Fitting a minibinder to a flavin reductase

A protein surface that mixes charged, polar and greasy side chains poses an awkward chemical problem. A binder has to cover the greasy parts while offering partners to the polar groups it takes away from water. The site here, on a flavin reductase from Chloroflexota (possibly a single domain of it), was such a mixture, spread over helices, strands and loops.

The target sequence: MKKVVNPEELKEAMRAWITGVAIVTGYHNGIVHGMTANSFNSISLSPPTVLVALRHHTRTQQLVKEGGVFGVTILNTEQIELGKLFAGQIDTGKPRFEGVETFTMETNAPLIRQGMAFFDCKVVNAFDVGGTTVFLGEVLAALNNGKGHDPLLYVNREWRRLA

The starting minibinder, 85 residues long: MKAKFIDPWTTSDGLRYLEFRLDDGSISQVILDNKTGKIVAVLKYPAEEVTDLNFNLYYEPEVLDEEGIKEILKSIDKEKYGIKL

Predicted starting complex, target first:
Amino acid sequence: MKKVVNPEELKEAMRAWITGVAIVTGYHNGIVHGMTANSFNSISLSPPTVLVALRHHTRTQQLVKEGGVFGVTILNTEQIELGKLFAGQIDTGKPRFEGVETFTMETNAPLIRQGMAFFDCKVVNAFDVGGTTVFLGEVLAALNNGKGHDPLLYVNREWRRLA
Amino acid sequence: MKAKFIDPWTTSDGLRYLEFRLDDGSISQVILDNKTGKIVAVLKYPAEEVTDLNFNLYYEPEVLDEEGIKEILKSIDKEKYGIKL
Repeated sequence: MKKVVNPEELKEAMRAWITGVAIVTGYHNGIVHGMTANSFNSISLSPPTVLVALRHHTRTQQLVKEGGVFGVTILNTEQIELGKLFAGQIDTGKPRFEGVETFTMETNAPLIRQGMAFFDCKVVNAFDVGGTTVFLGEVLAALNNGKGHDPLLYVNREWRRLA
Repeated sequence: MKAKFIDPWTTSDGLRYLEFRLDDGSISQVILDNKTGKIVAVLKYPAEEVTDLNFNLYYEPEVLDEEGIKEILKSIDKEKYGIKL
């Protein structure tokens, strides 16, 4: 018989995996939205490809699916509150992007100006696994916002920074 | 009863999502057929797994049955949000 891990054991094991933190954004027909995610990974330099995985039933996942583009903004340690806001952990009573300066590069997917690094992507493939869509994006433009900032980290359900 | 409304959104295939935060911090998504207002499904997420967070990729919401739907709807002004039974 084929054995698989139970979901709680898988979630517990994943808490040991340290990641950066990103805001993934989408655009479709004048509508933008974004969500906090750590499901970002590099895939290939040629063709220039990255991956994000977004769970179903989120506004951002639907916008990326429908619009075929996405932005990725890597957060630094001064942006913990932004990360919490786009994760839905903070209720300000205001639109999520209010007071958030954005810009665009090649697509209309918004990128958050104060971020540490940026990836502007066109979806070239997508597939569902369970309640999640994996998007492969061809990177049309990328920028590192430079020196002087430490990346925001996430491990064991905690927002962390480099020692 | 306390259900705090979060902004609605629609999909190109004709669904309308209404999101509510409940007293226990959980999120309910009431999914409607956008043309008729009839309920297609109601999903519930525990407080610690809000819908706009993607740190634990294997999380699945609870799909409410008829009794669960009736219970959630006690907290919601159906007329205000165009929910048809």

A script chose the changes, and each candidate was built on and compared with the incumbent, the best design up to that point. Every structure and outcome here came from computer prediction, with nothing measured at the bench.

The first candidate was K4L/T51I. The binder's Lys4 formed a salt bridge with the target's Asp91, while Thr51 had no stable partner. The modelled interface was essentially unchanged, and the starting design stayed. Leu4 lost the bridge, and Ile51 made a backbone hydrogen bond to the target's Tyr154. The two effects may have cancelled, or both may have been unimportant.

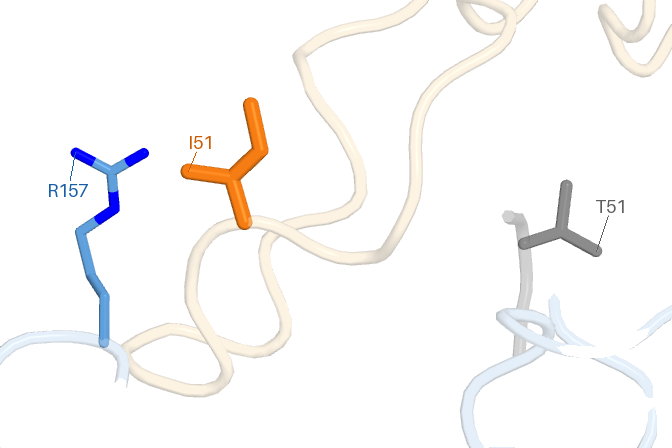
T51I near the target's Arg157, with the old binder overlaid on the new pose, the old side chain in gray, the new in orange and target residues in blue. The close-ups each come from a single predicted structure, whose polar contacts are dashed; only those that persist from model to model count as bonds in the text.

L53I changed a binder loop residue that only grazed the target's Thr36 and Ala87. This candidate was predicted to bind more tightly and became the incumbent. Ile53 nestled against the target's Val21, Thr36, Asn38, Tyr154 and Trp159, with a backbone hydrogen bond to Tyr154. Leucine and isoleucine are the same size, so the gain probably came from shape: branching nearer the backbone seemed to suit this partly aromatic patch.

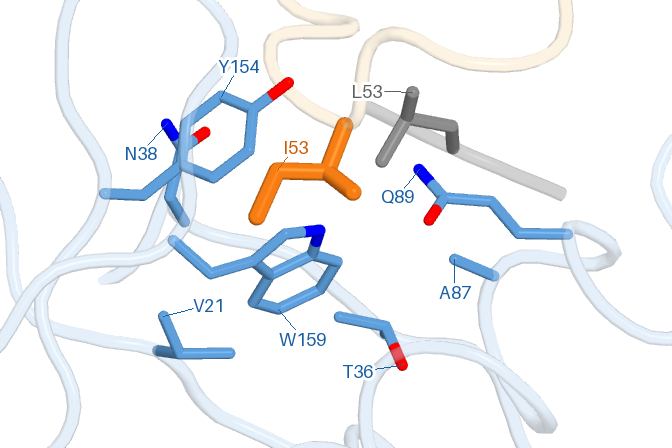
L53I among the target's Val21, Thr36, Asn38, Tyr154 and Trp159, with the old binder overlaid on the new pose.

Next came W9L/D52Q. The binder's Trp9 lay against the target's His57, Thr58, Arg59 and Gln62, and Asp52 hydrogen-bonded to the target's Tyr154 and made a salt bridge with Arg157. The modelled interface deteriorated sharply. No reliable pose emerged, so there were no new contacts to read. Losing a broad ring, a negative charge or both could have been responsible.

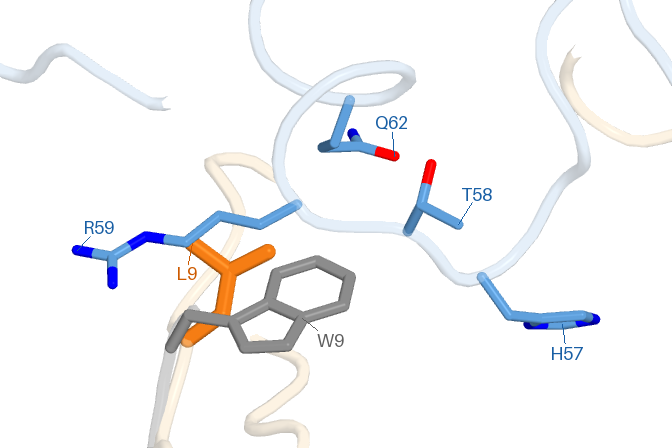
W9L by the target's His57, Thr58, Arg59 and Gln62, with the variant placed on the earlier design's pose.

In P8S/S12K, the binder's Pro8 had only brushed the target's Arg59, and Ser12 had hydrogen-bonded to the target's Glu66 through backbone and side chain. The modelled interface improved, and both changes were carried forward. Ser8 remained peripheral, while Lys12 kept the backbone bond and lay along Glu66. The binder's Trp9 and Tyr17 gained hydrogen bonds to the target's Gln62, although Trp9 and Thr11 lost some packing. A lysine beside an acid is plausible chemistry, but neither change was tested alone.

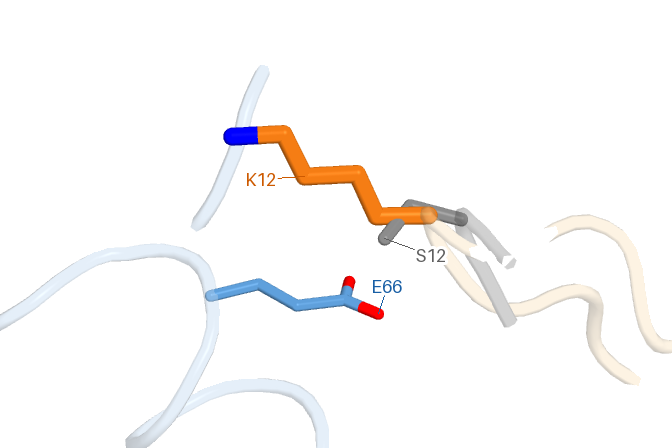
S12K beside the target's Glu66.

D7S/W9Q replaced the binder's Asp7, salt-bridged to the target's Arg59, and Trp9, which now rested on the target's Thr58 and Arg59 and hydrogen-bonded to Gln62. Predicted binding was far weaker, and again no trustworthy pose was found. Both collapses involved replacing Trp9, which suggested that its ring mattered, though each time an aspartate had gone too.

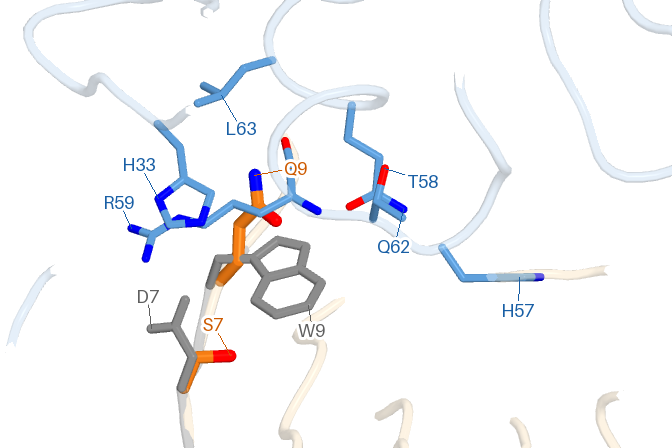
D7S/W9Q near the target's His57, Thr58, Arg59 and Gln62, with the variant placed on the earlier design's pose.

D7E/Q29N lengthened the binder's Asp7, the partner of the target's Arg59, and shortened Gln29, which hydrogen-bonded to the backbone of the target's His57. The candidate was predicted to bind more weakly. Both interactions survived with the new side chains, so the contacts did not explain the decline.

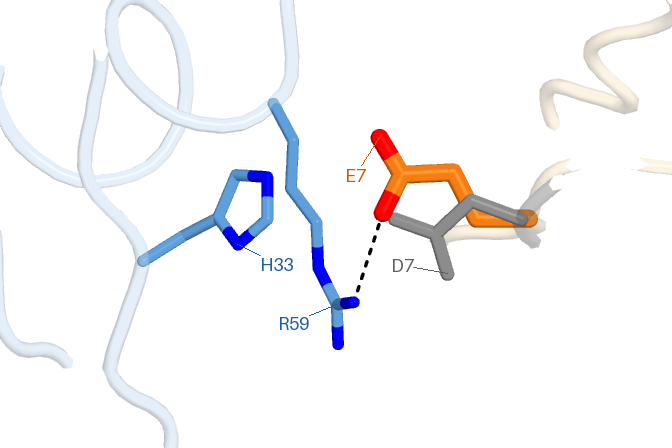
D7E with the target's His33 and Arg59.

T51N/Y59D altered the binder's Thr51, whose backbone by now bonded to the target's Gln89, and Tyr59, which leaned on the target's Pro7. Tighter binding was predicted, and this became the incumbent. Asn51 kept the Gln89 bond, and Asp59 made a backbone hydrogen bond to the target's Arg55. Elsewhere, the binder's Glu49 gained a salt bridge to Arg55, Asn54 packed against the target's Asn38, and Tyr58 hydrogen-bonded to the target's Arg157. The whole stretch seemed to have settled better, though the credit could not be divided between the changes.

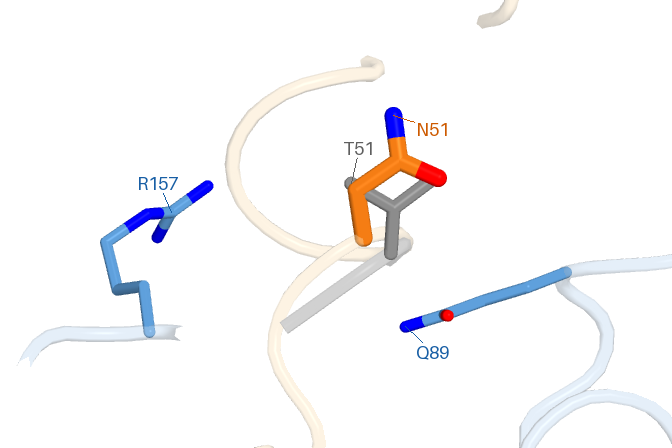
T51N with the target's Gln89 and Arg157.

N51D/D52Y acted on the binder's Asn51, bonded to the target's Gln89, and Asp52, which held the target's Tyr154 and Arg157. The modelled interface deteriorated. Asp51 made only glancing contact and Tyr52 found no lasting partner, while the bridge from the binder's Glu49 to the target's Arg55 disappeared. Moving the acid one position along apparently could not reproduce its interactions.

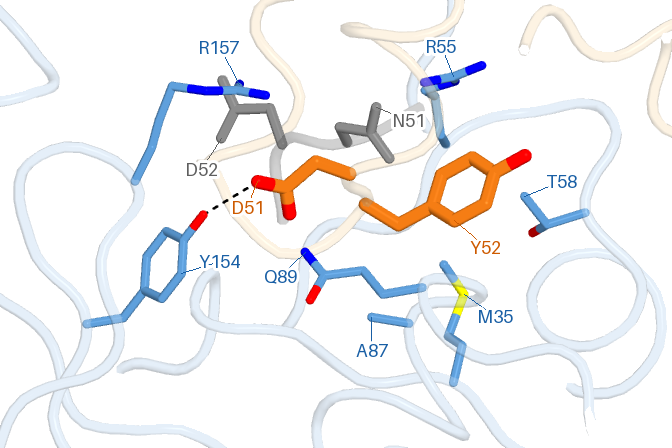
N51D/D52Y near the target's Gln89, Tyr154 and Arg157, with the old binder overlaid on the new pose.

D52K reversed the charge of that same binder aspartate, the partner of the target's Tyr154 and Arg157. Binding was predicted to weaken. Lys52 placed a positive charge close to Arg157, and the binder's Glu48 lost its backbone bond to that arginine. Glu49 also swapped the target's Arg55 for Lys11. Repulsion in place of attraction was a likely cause, with effects reaching neighboring residues.

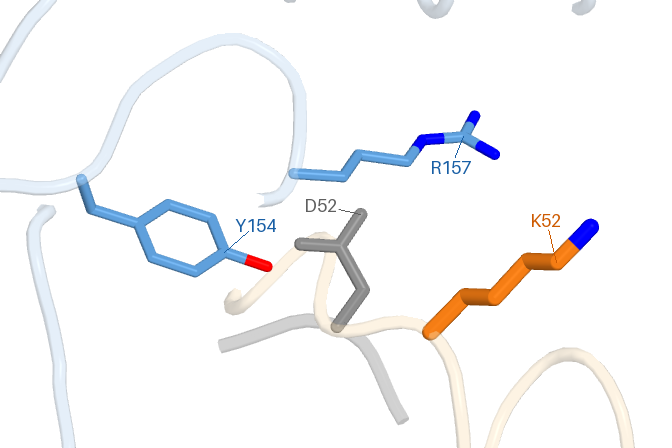
D52K with the target's Tyr154 and Arg157.

D52Y/E60Y put tyrosines in place of the binder's Asp52, with its hold on the target's Tyr154 and Arg157, and Glu60, which hydrogen-bonded to the target's His56 and touched Gly131. The result was a poorer modelled interface. Tyr52 packed against and hydrogen-bonded to Arg157, and Tyr60 did likewise with the target's His57 while still touching Gly131. These contacts apparently did not repay the losses, which included the Asp52 salt bridge and the backbone bond from the binder's Ile53 to Tyr154.

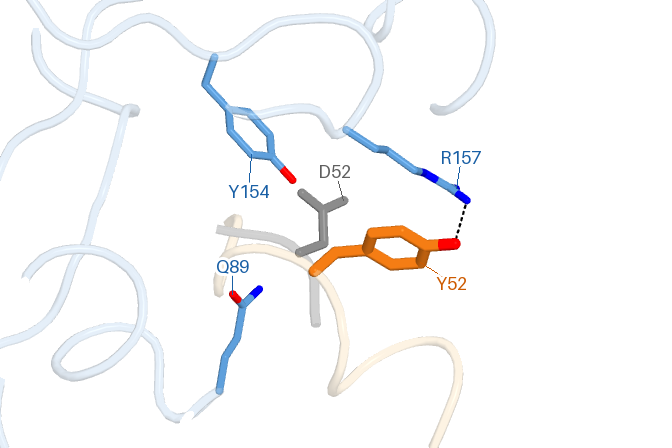
D52Y with the target's Gln89, Tyr154 and Arg157.

K4F/T11H changed two lightly engaged binder residues: Lys4 now scarcely reached the target's Asp91, and Thr11 skimmed the target's Gln62 and Glu66. The candidate was predicted to bind more weakly. Phe4 found no steady partner, His11 packed against Gln62, and the binder's Tyr58 came away from the target's Lys11. These small shifts offered no clear explanation.

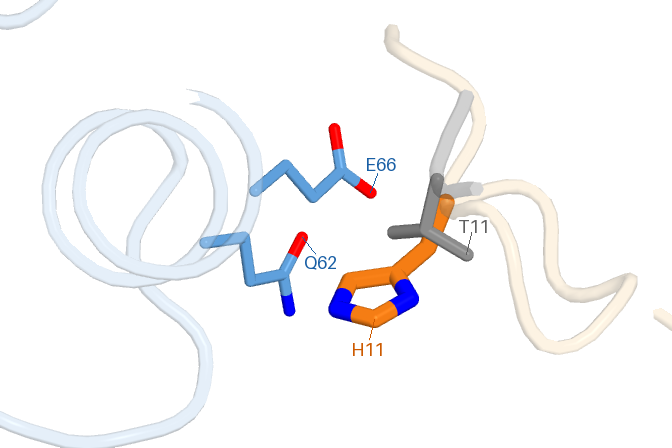
T11H with the target's Gln62 and Glu66.

R21E reversed the binder's Arg21, which hydrogen-bonded to the backbone of the target's Gly88 and formed a salt bridge with Asp91. The modelled interface deteriorated. Glu21 made no stable contact, and a renewed bridge from the binder's Lys4 to Asp91 did not make up for it. Glutamate can neither donate that hydrogen bond nor pair with an aspartate, which probably accounted for the loss.

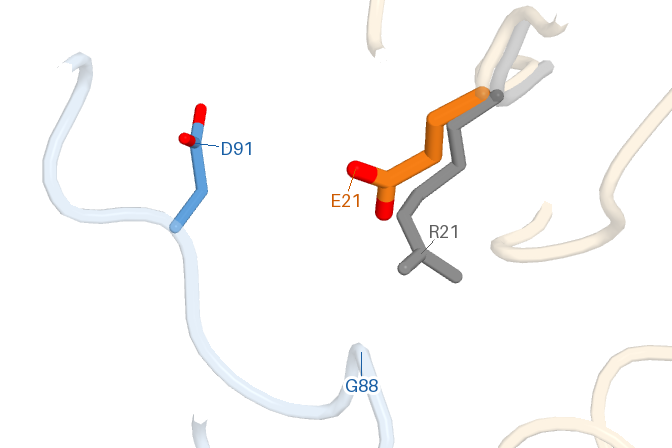
R21E with the target's Gly88 and Asp91.

D52Y was then made by itself, again replacing the binder's link to the target's Tyr154 and Arg157. Weaker binding was predicted. Tyr52 rested on Arg157 without a salt bridge, and the binder's Glu48, Glu49 and Ile53 lost bonds to the target's Arg157, Arg55 and Tyr154, respectively. This change alone was therefore enough to hurt the model, perhaps because the small acid also positioned its neighbors.

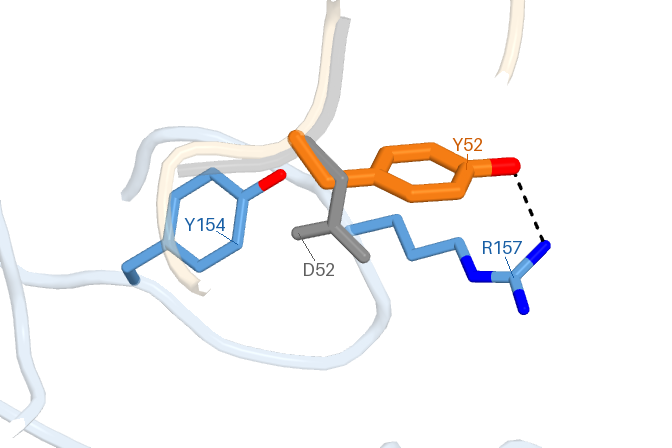
D52Y with the target's Tyr154 and Arg157.

L43T/E49D shortened the binder's Leu43, which lay against the target's His57, and Glu49, salt-bridged to the target's Arg55. The modelled interface got worse. Neither new residue kept a steady contact, and the binder's Tyr45 left Arg55, although Tyr58 gained a backbone bond to it. Aspartate preserved the charge at position 49, so lost reach was a plausible problem at either position.

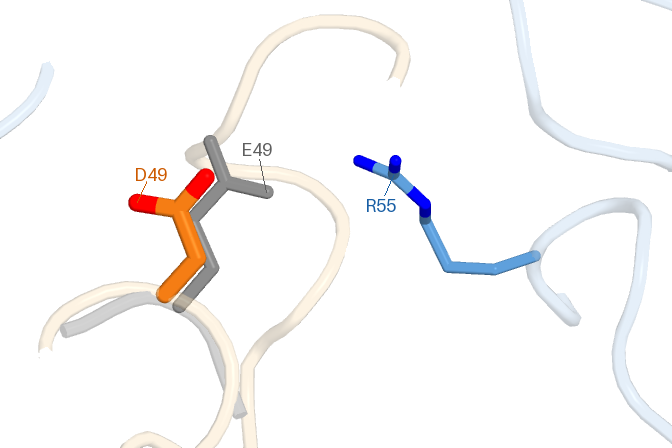
E49D with the target's Arg55.

E48Q/I53F changed the binder's Glu48, which had a salt bridge to the target's Lys11 and a backbone bond to Arg157, and Ile53, seated in the patch around the target's Val21 and Trp159. This candidate was predicted to bind more weakly. Gln48 lost its contacts, and Phe53 kept the target's Thr36 and Tyr154 but no longer touched Val21, Asn38 or Trp159. The ring may have fitted poorly, though the missing charge could also have contributed.

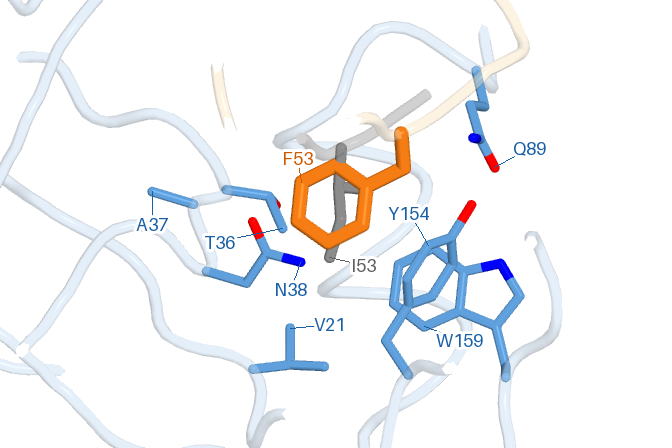
I53F near the target's Val21, Thr36, Asn38, Tyr154 and Trp159.

N54S/E60Y replaced the binder's Asn54, packed against the target's Asn38, and Glu60, which met the target's His56 and Gly131. The modelled interface deteriorated. Ser54 hydrogen-bonded to Asn38, but Tyr60 only grazed the target's Arg55, and the binder's Leu57 parted from the target's Lys11. Both candidates with Tyr60 gave up the His56 bond, a possible cost that was never isolated.

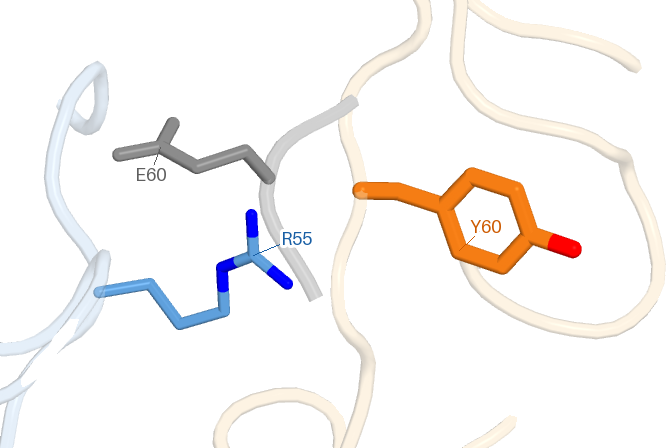
E60Y near the target's Arg55, with the old binder overlaid on the new pose.

The best design overall was the T51N/Y59D candidate, carrying P8S/S12K/T51N/L53I/Y59D relative to the start. It was predicted to bind far more tightly than the starting design, with a confidently modelled interface.

Its sequence: MKAKFIDSWTTKDGLRYLEFRLDDGSISQVILDNKTGKIVAVLKYPAEEVNDINFNLYDEPEVLDEEGIKEILKSIDKEKYGIKL

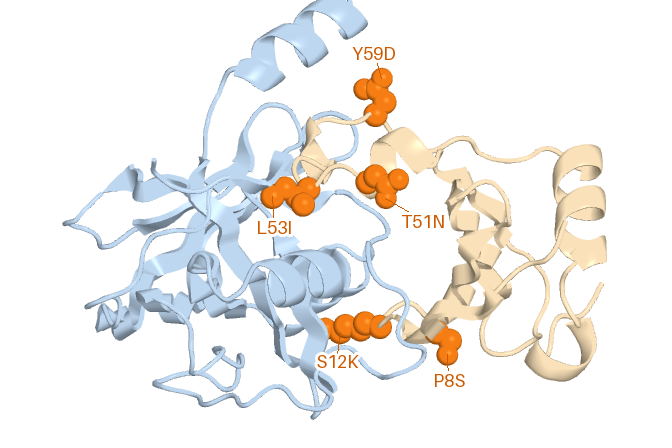
The final complex, with the target in pale blue, the binder in pale orange and side chains that differ from the start as orange spheres.

The predictions favored a binder anchored by the stretch from position 48 to 61. The clearest preferences, each supported by a single change, were isoleucine over leucine at 53 against the target's Val21, Tyr154 and Trp159, aspartate at 52 for the target's Tyr154 and Arg157, and arginine at 21 for the target's Gly88 and Asp91.

Paired changes gave softer support for glutamates at binder positions 48, 49 and 60, facing the target's Lys11, Arg55 and His56, and for keeping Asn51 and Asp59. On the binder's strands, the models favored a large aromatic at 9 and an aspartate at 7 beside the target's Arg59, with Tyr17, Gln29 and Leu43 gathered around the target's His57. The binder's Lys12 sat well by the target's Glu66.

The predictions argued against reversing the charge at 21 or 52 and against tyrosine at 52. More tentatively, they discouraged replacing Trp9, shortening 43 and 49, or putting rings at 53 and 60. They tended to reward side chains whose charge, reach and shape matched their partners over extra bulk.